# A nanobody against a polyketide cyclase/dehydrase/lipid transport protein

The target is a polyketide cyclase/dehydrase/lipid transport protein from Pseudonocardiaceae.

Target, numbered sequentially: MDEFLPKWDFNEVHRITIGAPREAVMRAAMEVTWSDVPLAQLLMKLTRNDMTTYRRILGDIKQLLGKDEQEIVFGGIGSPNGTPELDPPGSASFRAFAEPGCRKTVMNVRYEGGVLSTETRVKATDEKTRRDFRVYWLFIRYGSGFIRRAVLSAIRRRVRRDLRNHTRSEG

Starting nanobody, numbered the same way: EVQLVESGGGLVQAGGSLRLSCAASGSISFILLMGWYRQAPGKQRVVVASISIGGLAIYSNSVKGRFTISRDNAKNTVYLQMNSLKPEDTAVYYCWLIDVLGEDYWGQGTQVTVSS

Modelled complex:
């Protein structure tokens, strides 16, 4: 994640303890769907939102920046004139991108030392864009924070279910 | 891909009304906020109004009392009712949304022209 956005204007981090093999945790993170998240289902009913519940929350994100055995990084550059094309593609060009009026966003899921974490970082490319976004950041931070914690809980429940099924078939 | 399609712009006399619509389609996650920005000729793009999934609306001071934002969560559509239009409301109006994962999207814009 630091490879893409080492400095930021705004960030938010959520963590959950999951005692399980890394491979099982990272697989569950990629497989979890909105149907696994009771808070999202409740919000759909309360707001009459007809959201697709079968979509994999992380696994179906198009804007994958990088992946290894411990971490998956998503994100992009938001611009009113469409997504800029990086030349060459990659982390160095992402870091160097500075055209005014844009926001650079990265989000990860990382498993380390028995802890699954997610961090979102946002950096504006100019001061006006940073100021305008600050107002919305409060809504994003508090409005989505409950959902992100609920997603981490859903991943933990899925890991525990997957390990129970694996243990049953071995034993 | 996500697509935002604006409609409802046009030419109107001062004091008149227009209703803008914006429908979001494609591979969209849970939409947290939707809203409208505008860009007048030679000016920077500025926020007009935004609305949360729960219906909480925020307006710029220049449009309070004249404009009303609303959303239809089932259709992923946001509306802007613009009443008592003034020549200074002339701009390109852009639909905007941000999802729960922090990804935002913009429309191509629709022209609103208010003649005196």
């Amino acid at each position: 994640m630091d490879e893409f956005l080492p400095k930021w204007d705004f960030n938010e981090v959520h963590r959950i303890t999951i005692g399980a093999p890394r491979e099982a945790v990272m697989r569950a993170a990629m497989e979890v769907t909105w149907s696994d998240v009771p808070l999202a289902q409740l919000l759909m009913k309360l707001t009459r939102n007809d959201m697709t519940t079968y979509r994999r929350i992380l696994g179906d994100i198009k804007q994958l920046l990088g992946k290894d055995e411990q971490e998956i990084v998503f994100g992009g550059i938001g611009s009113p004139n469409g997504t800029p094309e990086l030349d060459p593609p990659g982390s160095a060009s992402f870091r160097a991108f500075a055209e005014p009026g844009c926001r650079k966003t990265v989000m990860n899921v990382r498993y380390e030392g028995g802890v699954l974490s997610t961090e979102t970082r946002v950096k504006a490319t100019d001061e006006k864009t940073r100021r305008d976004f600050r107002v919305y950041w409060l809504f994003i931070r508090y409005g989505s924070g409950f959902i992100r914690r609920a997603v981490l809980s859903a991943i933990r429940r899925r890991v525990r279910r997957d390990l129970r099924n694996h243990t049953r078939s071995e034993g | 891909e996500v697509q935002l399609v604006e409609s409802g712009g046009g030419l109107v006399q001062a004091g008149g009304s227009l209703r803008l619509s914006c429908a979001a389609s494609g591979s969209i996650s849970f939409i947290l906020l939707m809203g409208w920005y505008r860009q007048a000729p030679g000016k920077q793009r500025v926020v007009v109004a935004s609305i949360s999934i729960g219906g909480l609306a925020i307006y710029s001071n220049s449009v309070k009392g004249r404009f009303t934002i609303s959303r239809d969560n089932a259709k992923n559509t946001v509306y802007l009712q613009m009443n008592s239009l003034k020549p200074e409301d002339t701009a390109v109006y852009y639909c905007w949304l941000i999802d729960v994962l922090g990804e935002d999207y913009w429309g191509q814009g629709t022209q609103v022209t208010v003649s005196s």

Everything below, structures and outcomes alike, comes from computational prediction; no binding was measured in an assay.

## The centre of CDR3

The first mutant had threonine in place of Val100, in the middle of CDR3, the nanobody's third binding loop. It was expected to be a weaker binder than the starting design, which therefore remained the incumbent, the design each new mutant is compared with. Val100 had rested against the target's Trp34, Ser144 and Ile147, while its backbone hydrogen-bonded to Arg148. The model could not place Thr100 reliably, so its new contacts cannot be read. Threonine is about the size of valine but more polar, which may suit this largely greasy spot less well.

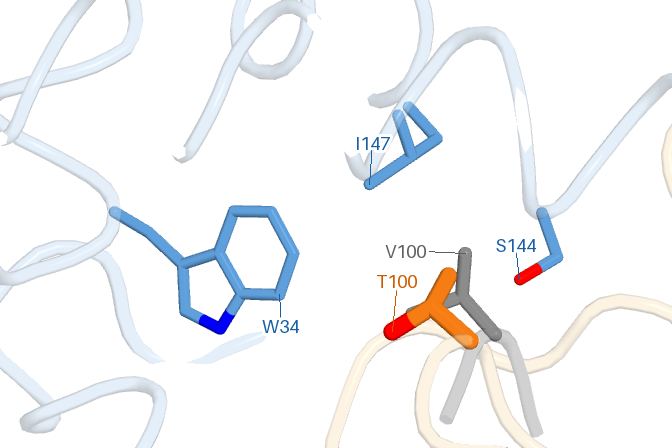
Threonine (orange) in place of the binder's Val100 (gray), with the target's Trp34, Ser144 and Ile147 in blue. The close-ups each come from a single predicted structure, whose polar contacts are dashed; the description keeps to bonds found in a majority of the models.

The next mutant carried two edits: leucine in place of Ile28, in CDR1, and tryptophan in place of Leu101, in CDR3. Together they were predicted to boost binding, and both were carried forward. Leu101 had touched Ile61 and Met107 of the target. Trp101 covered more ground, reaching Ile57, Leu58, Lys62, Met107, Arg148 and Val151, and its backbone gained a hydrogen bond to Arg148. Residue 28 made only faint contact in either form. The larger aromatic surface at 101 probably helped, but the pair was tested together, so the credit cannot be divided.

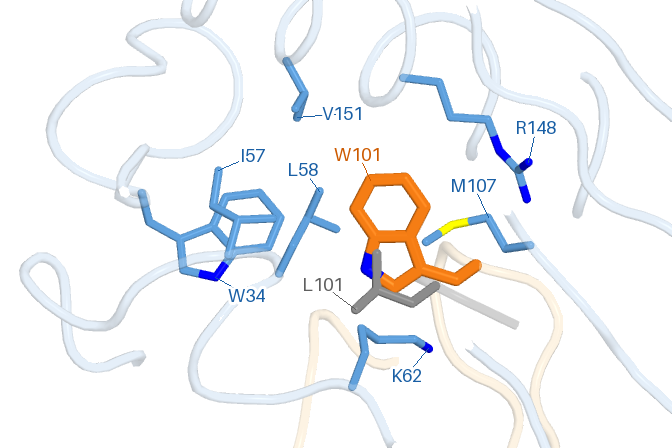
Tryptophan in place of the binder's Leu101, shown with target residues including Ile57, Leu58, Met107 and Arg148.

Next came phenylalanine in place of Gly102, the neighbouring CDR3 residue. The modelled interaction got stronger, and Phe102 joined the incumbent. Glycine has no side chain, and its only contact had been a backbone hydrogen bond to the target's Thr105. Phe102 lay against Thr105, Thr120, Val122, Trp137, Ile140 and Ser144, with its backbone now bonded to Arg103. A few contacts elsewhere were lost, including that of the binder's Ser50 with Tyr136. The likely reason for the gain is simple: a large nonpolar side chain now filled space that glycine had left empty.

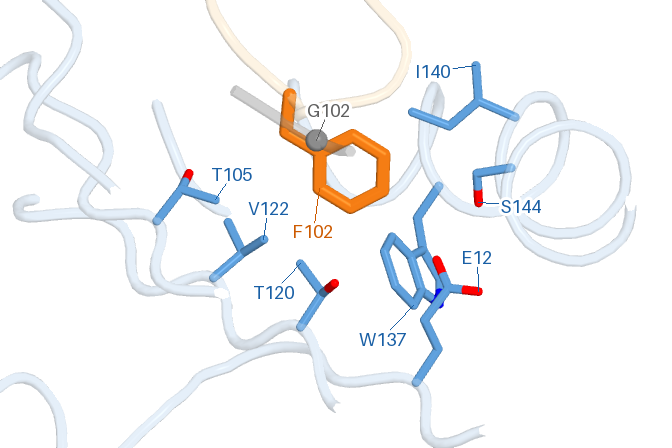
Phenylalanine in place of the binder's Gly102, with target residues including Thr120, Val122, Trp137 and Ile140.

## CDR2 and the start of CDR3

The following edit put lysine in place of Ile58, at the end of CDR2. Predicted binding was reduced, and Ile58 was kept. The isoleucine had sat against the target's Val135 and Phe139; Lys58 kept only the contact with Phe139. A positive charge is probably a poor match for these two nonpolar neighbours.

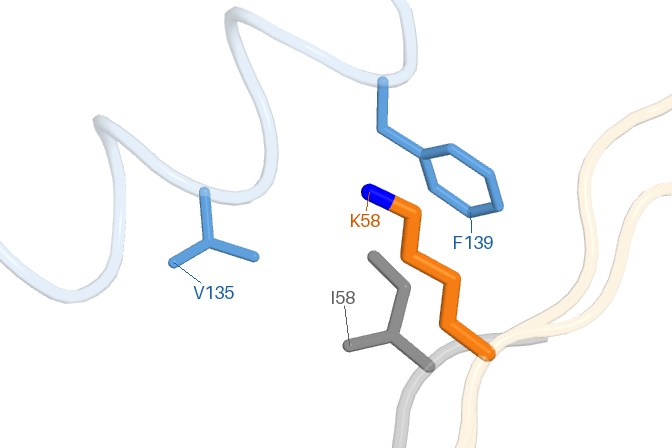
Lysine in place of the binder's Ile58, beside the target's Val135 and Phe139.

Another mutant had serine in place of Ile98, near the start of CDR3. It was expected to be a much weaker binder, so the incumbent stood. This happened even though Ile98 had made only light contact with the target's Arg103 and Phe133, and Ser98 gained a hydrogen bond to Tyr136. The whole nanobody shifted in the model, and the binder's Tyr37 lost its contacts with Tyr136. Serine is smaller and more polar than isoleucine, and the new hydrogen bond apparently did not make up for the lost nonpolar bulk.

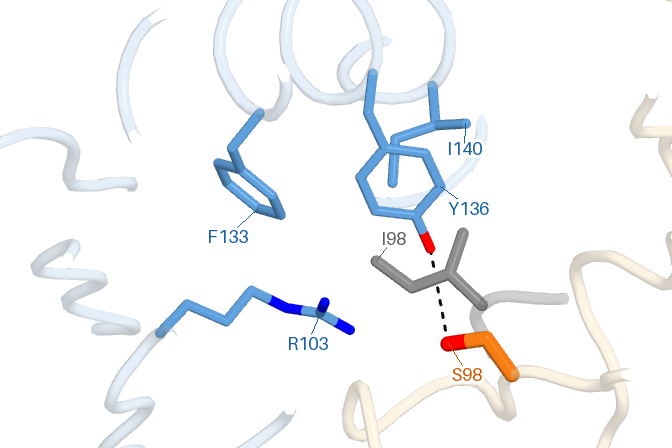
Serine in place of the binder's Ile98, with the target's Arg103, Phe133, Tyr136 and Ile140.

In CDR2, leucine was then tried in place of Ser52. This edit was predicted to boost binding, and Leu52 entered the incumbent. Ser52 had made no lasting contact with the target, whereas Leu52 rested against Phe139. Ser50 of the binder also gained a hydrogen bond to Tyr136, although a few other contacts were lost. The gain plausibly reflects a nonpolar side chain meeting a nonpolar ring.

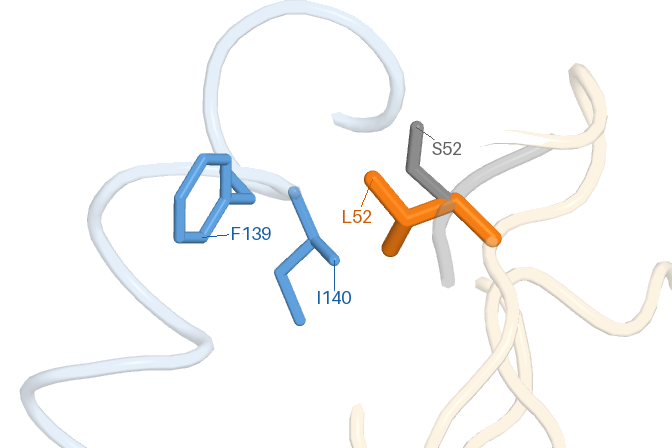
Leucine in place of the binder's Ser52, near the target's Phe139 and Ile140.

## The far end of CDR3 and its neighbours

Glutamate in place of Asp104, towards the end of CDR3, was the next edit. Predicted binding was unchanged, and the incumbent kept its aspartate. Asp104 formed a salt bridge with the target's Arg103 and also touched Gly78; Glu104 did both as well. The two side chains carry the same charge and differ little in size, which fits the result.

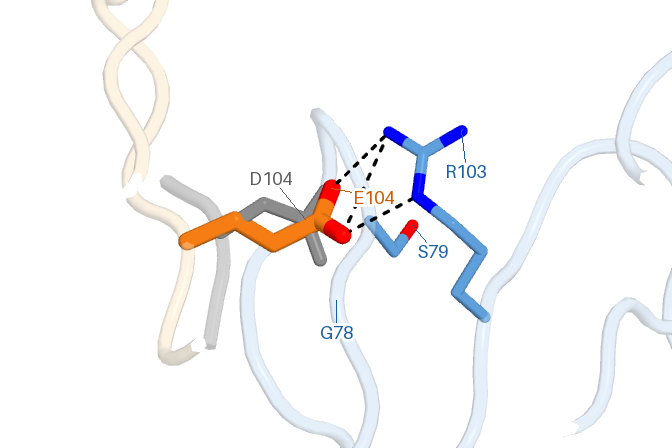
Glutamate in place of the binder's Asp104, with the target's Gly78, Ser79 and Arg103.

A double mutant combined glutamine in place of Ser50, in CDR2, with tyrosine in place of Glu103, in CDR3. The modelled interaction got weaker, and neither edit was kept. Ser50 had hydrogen-bonded to the target's Tyr136, but Gln50 made no lasting contact. Glu103 had hydrogen-bonded to the backbone of Lys62 and touched Thr105; Tyr103 moved to Gln63, Gly75 and Gly76. Either loss could matter, and this mutant alone cannot say which did.

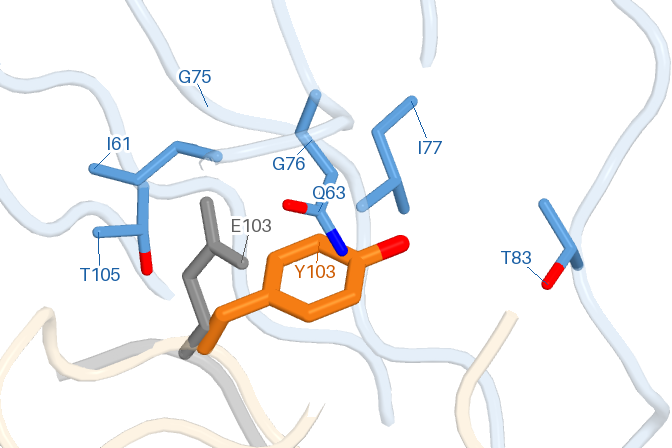
Tyrosine in place of the binder's Glu103, with target residues including Gln63, Gly75, Gly76 and Thr105.

Two CDR3 tryptophans were replaced together in another mutant: isoleucine in place of Trp96 and glutamate in place of Trp101. Predicted binding was greatly reduced, so both tryptophans stayed. Trp96 had lain against the target's Tyr136, and Ile96 made no steady contact at all. Trp101 had touched Trp34, Ile57, Ile61, Met107 and Arg148, of which Glu101 kept only Ile61. A charged side chain is likely to fit badly in that mostly nonpolar setting, though the share of the loss due to residue 96 is unknown.

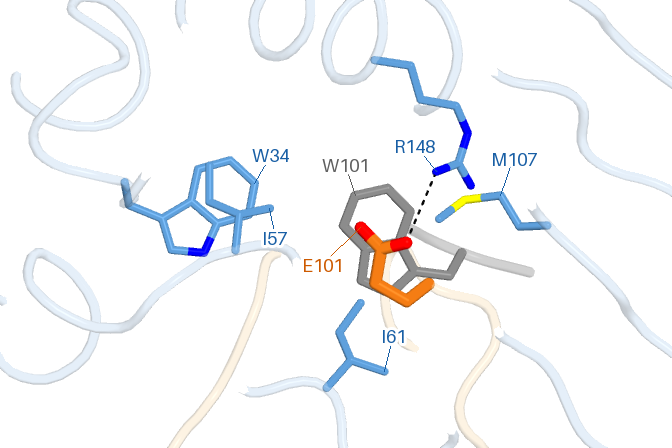
Glutamate in place of the binder's Trp101, with the target's Trp34, Ile57, Ile61, Met107 and Arg148.

The next pair was isoleucine in place of Leu28, restoring the original CDR1 residue, and phenylalanine in place of Trp101. The mutant was expected to be a weaker binder, and the incumbent was retained. Phe101 kept Ile57, Ile61 and Met107 but lost Trp34 and Arg148. Ile28 lost a backbone hydrogen bond to the target's Arg55. Phenylalanine is aromatic but smaller than tryptophan, which may account for part of the drop.

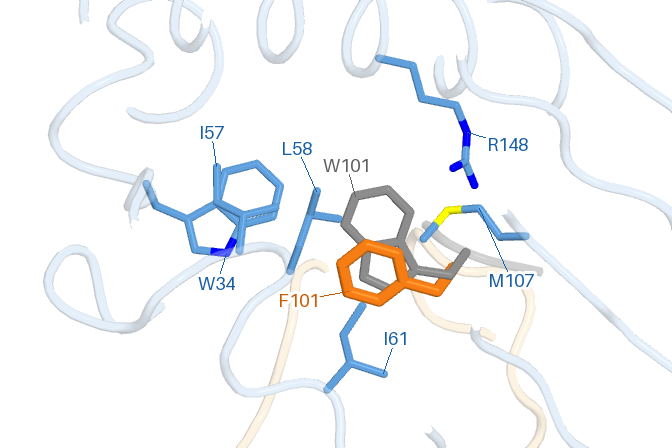
Phenylalanine in place of the binder's Trp101, with target residues including Trp34, Ile61, Met107 and Arg148.

Position 104 came up again, with valine in place of Asp104. This single edit was predicted to diminish binding severely, and aspartate remained. Val104 still touched the target's Arg103, but the salt bridge was gone, along with the contact to Gly78. Losing the negative charge opposite a positively charged arginine is the likeliest cause.

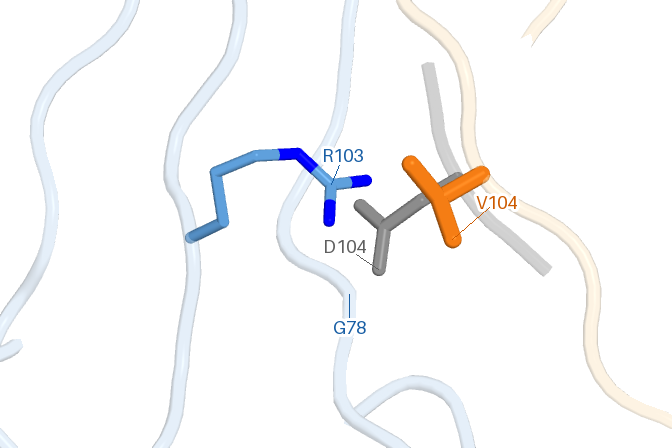
Valine in place of the binder's Asp104, beside the target's Gly78 and Arg103.

A further mutant placed tyrosine in two positions, in place of Ser29 in CDR1 and in place of Asp104. It was expected to bind far more weakly, and neither edit was carried forward. Tyr29 made new contacts with the target's Trp34 and Arg55, including a hydrogen bond to Arg55. Tyr104 hydrogen-bonded to Arg103 and touched Phe133, yet it could not form the salt bridge. The missing charge at 104 may again have been the problem, but the effect of Tyr29 was not tested separately.

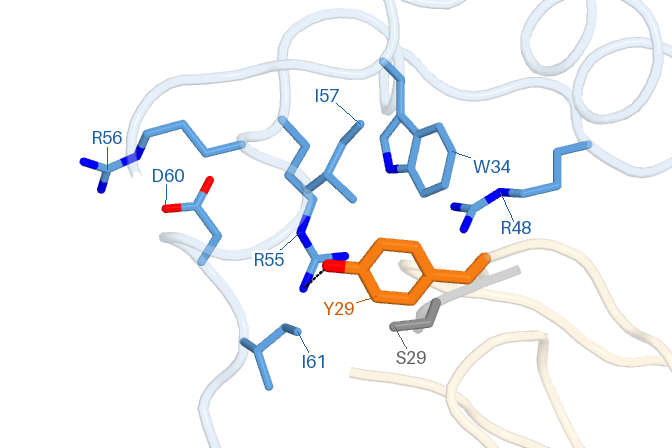
Tyrosine in place of the binder's Ser29, with target residues including Trp34, Arg55, Asp60 and Ile61.

Asparagine in place of Glu103 was then tried alone. Predicted binding was unchanged, and Glu103 was kept. Asn103 still touched the target's Lys62 but lost the hydrogen bond to its backbone and the contact with Thr105. Evidently a negative charge matters less here than at neighbouring position 104.

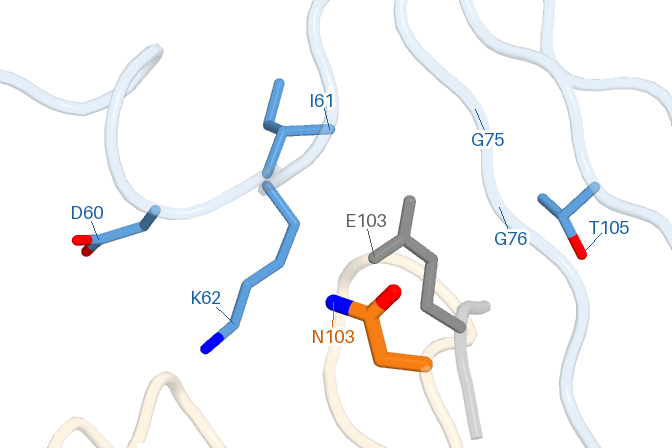
Asparagine in place of the binder's Glu103, with target residues including Asp60, Lys62, Gly75 and Thr105.

## CDR1, CDR2 and CDR3 around the target's helices

The next mutant had tyrosine in place of Leu32, in CDR1, and threonine in place of Ser50, in CDR2. Predicted binding was reduced, and both original residues stayed. The contacts do not explain why. Tyr32 kept the target's Ile140 and added contacts and hydrogen bonds at Ser144, while Thr50 preserved both the hydrogen bond and the contact with Tyr136.

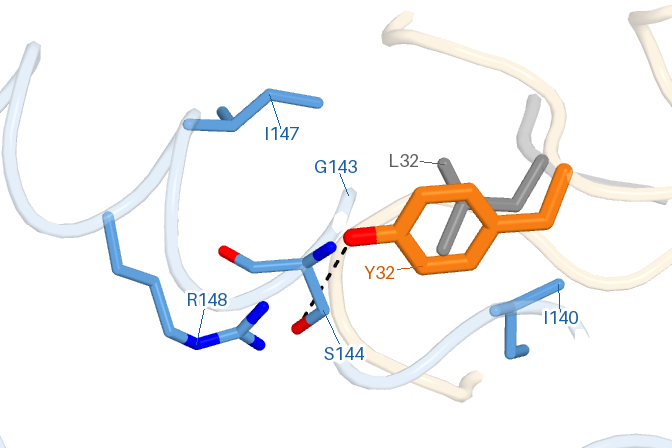
Tyrosine in place of the binder's Leu32, with target residues including Ile140, Ser144 and Ile147.

Two charged residues were introduced next: arginine in place of Ser50 and glutamate in place of Val100. The modelled interaction got much weaker, so the incumbent was unchanged. Neither new side chain could be placed reliably. Before the edits, Ser50 had hydrogen-bonded to the target's Tyr136 and Val100 had touched Ile147. A charge beside Ile147 is probably unwelcome, but the harm cannot be assigned to one edit.

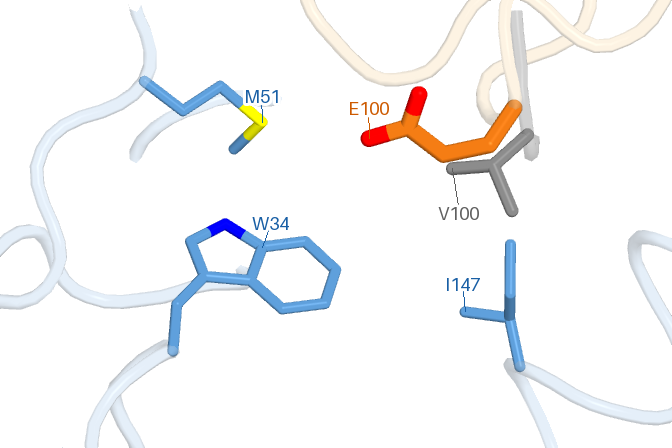
Glutamate in place of the binder's Val100, with the target's Trp34, Met51 and Ile147.

Isoleucine in place of Leu33, in CDR1, was a much gentler edit. Predicted binding stayed about the same, and leucine was kept. Both residues rested against the target's Tyr136, and Ile33 also reached Ile140. Several contacts elsewhere came and went. The two side chains are equally nonpolar and equal in size, so little change is unsurprising.

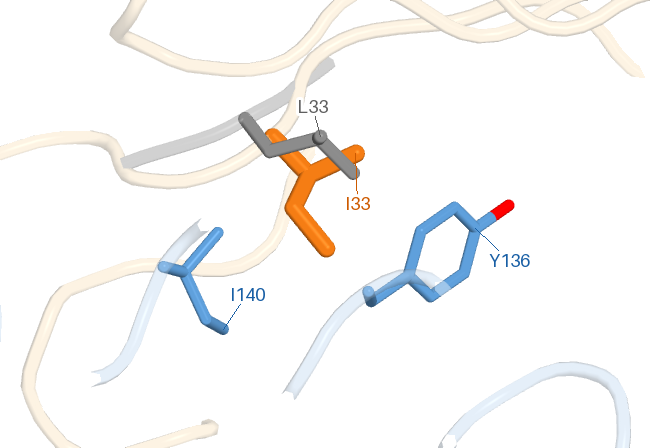
Isoleucine in place of the binder's Leu33, beside the target's Tyr136 and Ile140.

Valine in place of Trp101 tested that CDR3 position by itself. The mutant was expected to be a weaker binder, and the tryptophan stayed. Val101 kept the target's Ile61 and Met107 but lost Trp34, Ile57 and Arg148. Being nonpolar was apparently not enough; valine is simply too small to cover the same surface.

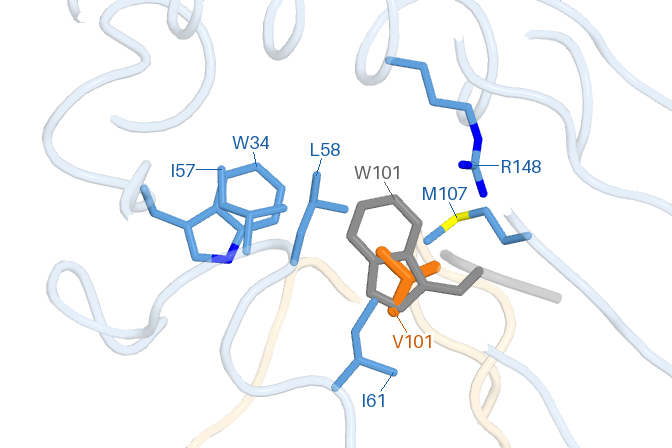
Valine in place of the binder's Trp101, with target residues including Trp34, Ile57, Ile61 and Met107.

Another double mutant had phenylalanine in place of Gly54, in CDR2, and methionine in place of Phe102, in CDR3. Predicted binding was improved, and both edits were carried forward. Gly54 had made no steady contact, while Phe54 lay against the target's Leu43 and Thr47. Met102 kept the backbone hydrogen bonds to Arg103 and Thr105 and the contacts with Thr120, Trp137 and Ile140, but gave up Val122 and Ser144. The new nonpolar contact at 54 is a plausible source of the gain, though methionine's own effect was not isolated.

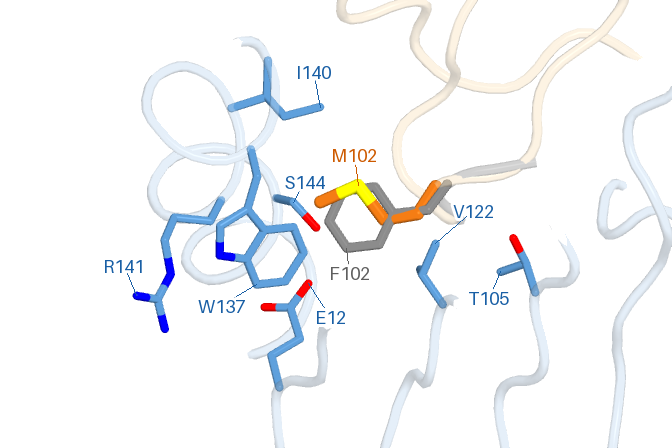
Methionine in place of the binder's Phe102, with target residues including Thr105, Val122, Trp137 and Ile140.

## The finished interface

That mutant was the overall best, and it was predicted to bind far more strongly than the starting design. It differs from the start by Leu28, Leu52, Phe54, Trp101 and Met102.

Final nanobody: EVQLVESGGGLVQAGGSLRLSCAASGSLSFILLMGWYRQAPGKQRVVVASILIFGLAIYSNSVKGRFTISRDNAKNTVYLQMNSLKPEDTAVYYCWLIDVWMEDYWGQGTQVTVSS

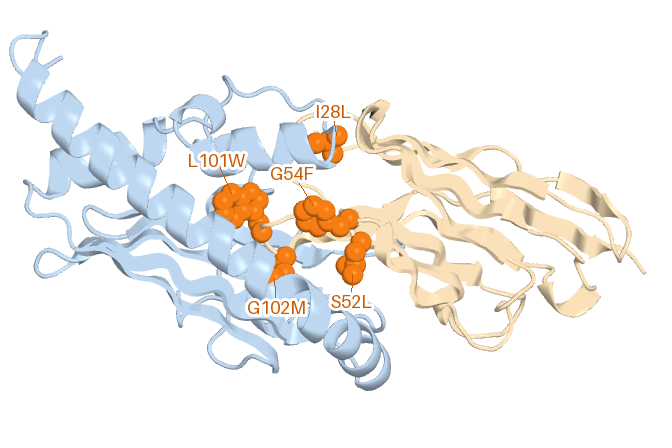
The whole final complex, with the target in pale blue, the binder in pale orange and the side chains that differ from the start as orange spheres.

## What this target wants from a binder

The predictions favor a broad nonpolar surface from CDR3 and CDR2, anchored by one well-placed negative charge. At 101, they favor tryptophan: valine alone was worse, and phenylalanine and glutamate were worse in mutants that carried a second edit. At 102, a sizeable nonpolar side chain is preferred to glycine; phenylalanine showed this alone, while methionine was tested only alongside Phe54. Isoleucine suits 98 and 58, and valine suits 100, where threonine was worse. In CDR2, leucine at 52 was favorable by itself, and phenylalanine at 54 looks promising but unproven.

Position 104 needs an acid to pair with the target's Arg103. Aspartate and glutamate were equivalent, valine was much worse, and tyrosine was much worse in a pair. Position 103 is more tolerant, since asparagine matched glutamate, and 33 accepted either leucine or isoleucine.

What to avoid is charge or added polarity against the nonpolar patches, and the loss of the acid at 104. Serine at 50 is best left alone for now: all three replacements came in weaker mutants, but always with a partner edit. For the same reason, the roles of residues 28, 29, 32 and 96 remain open.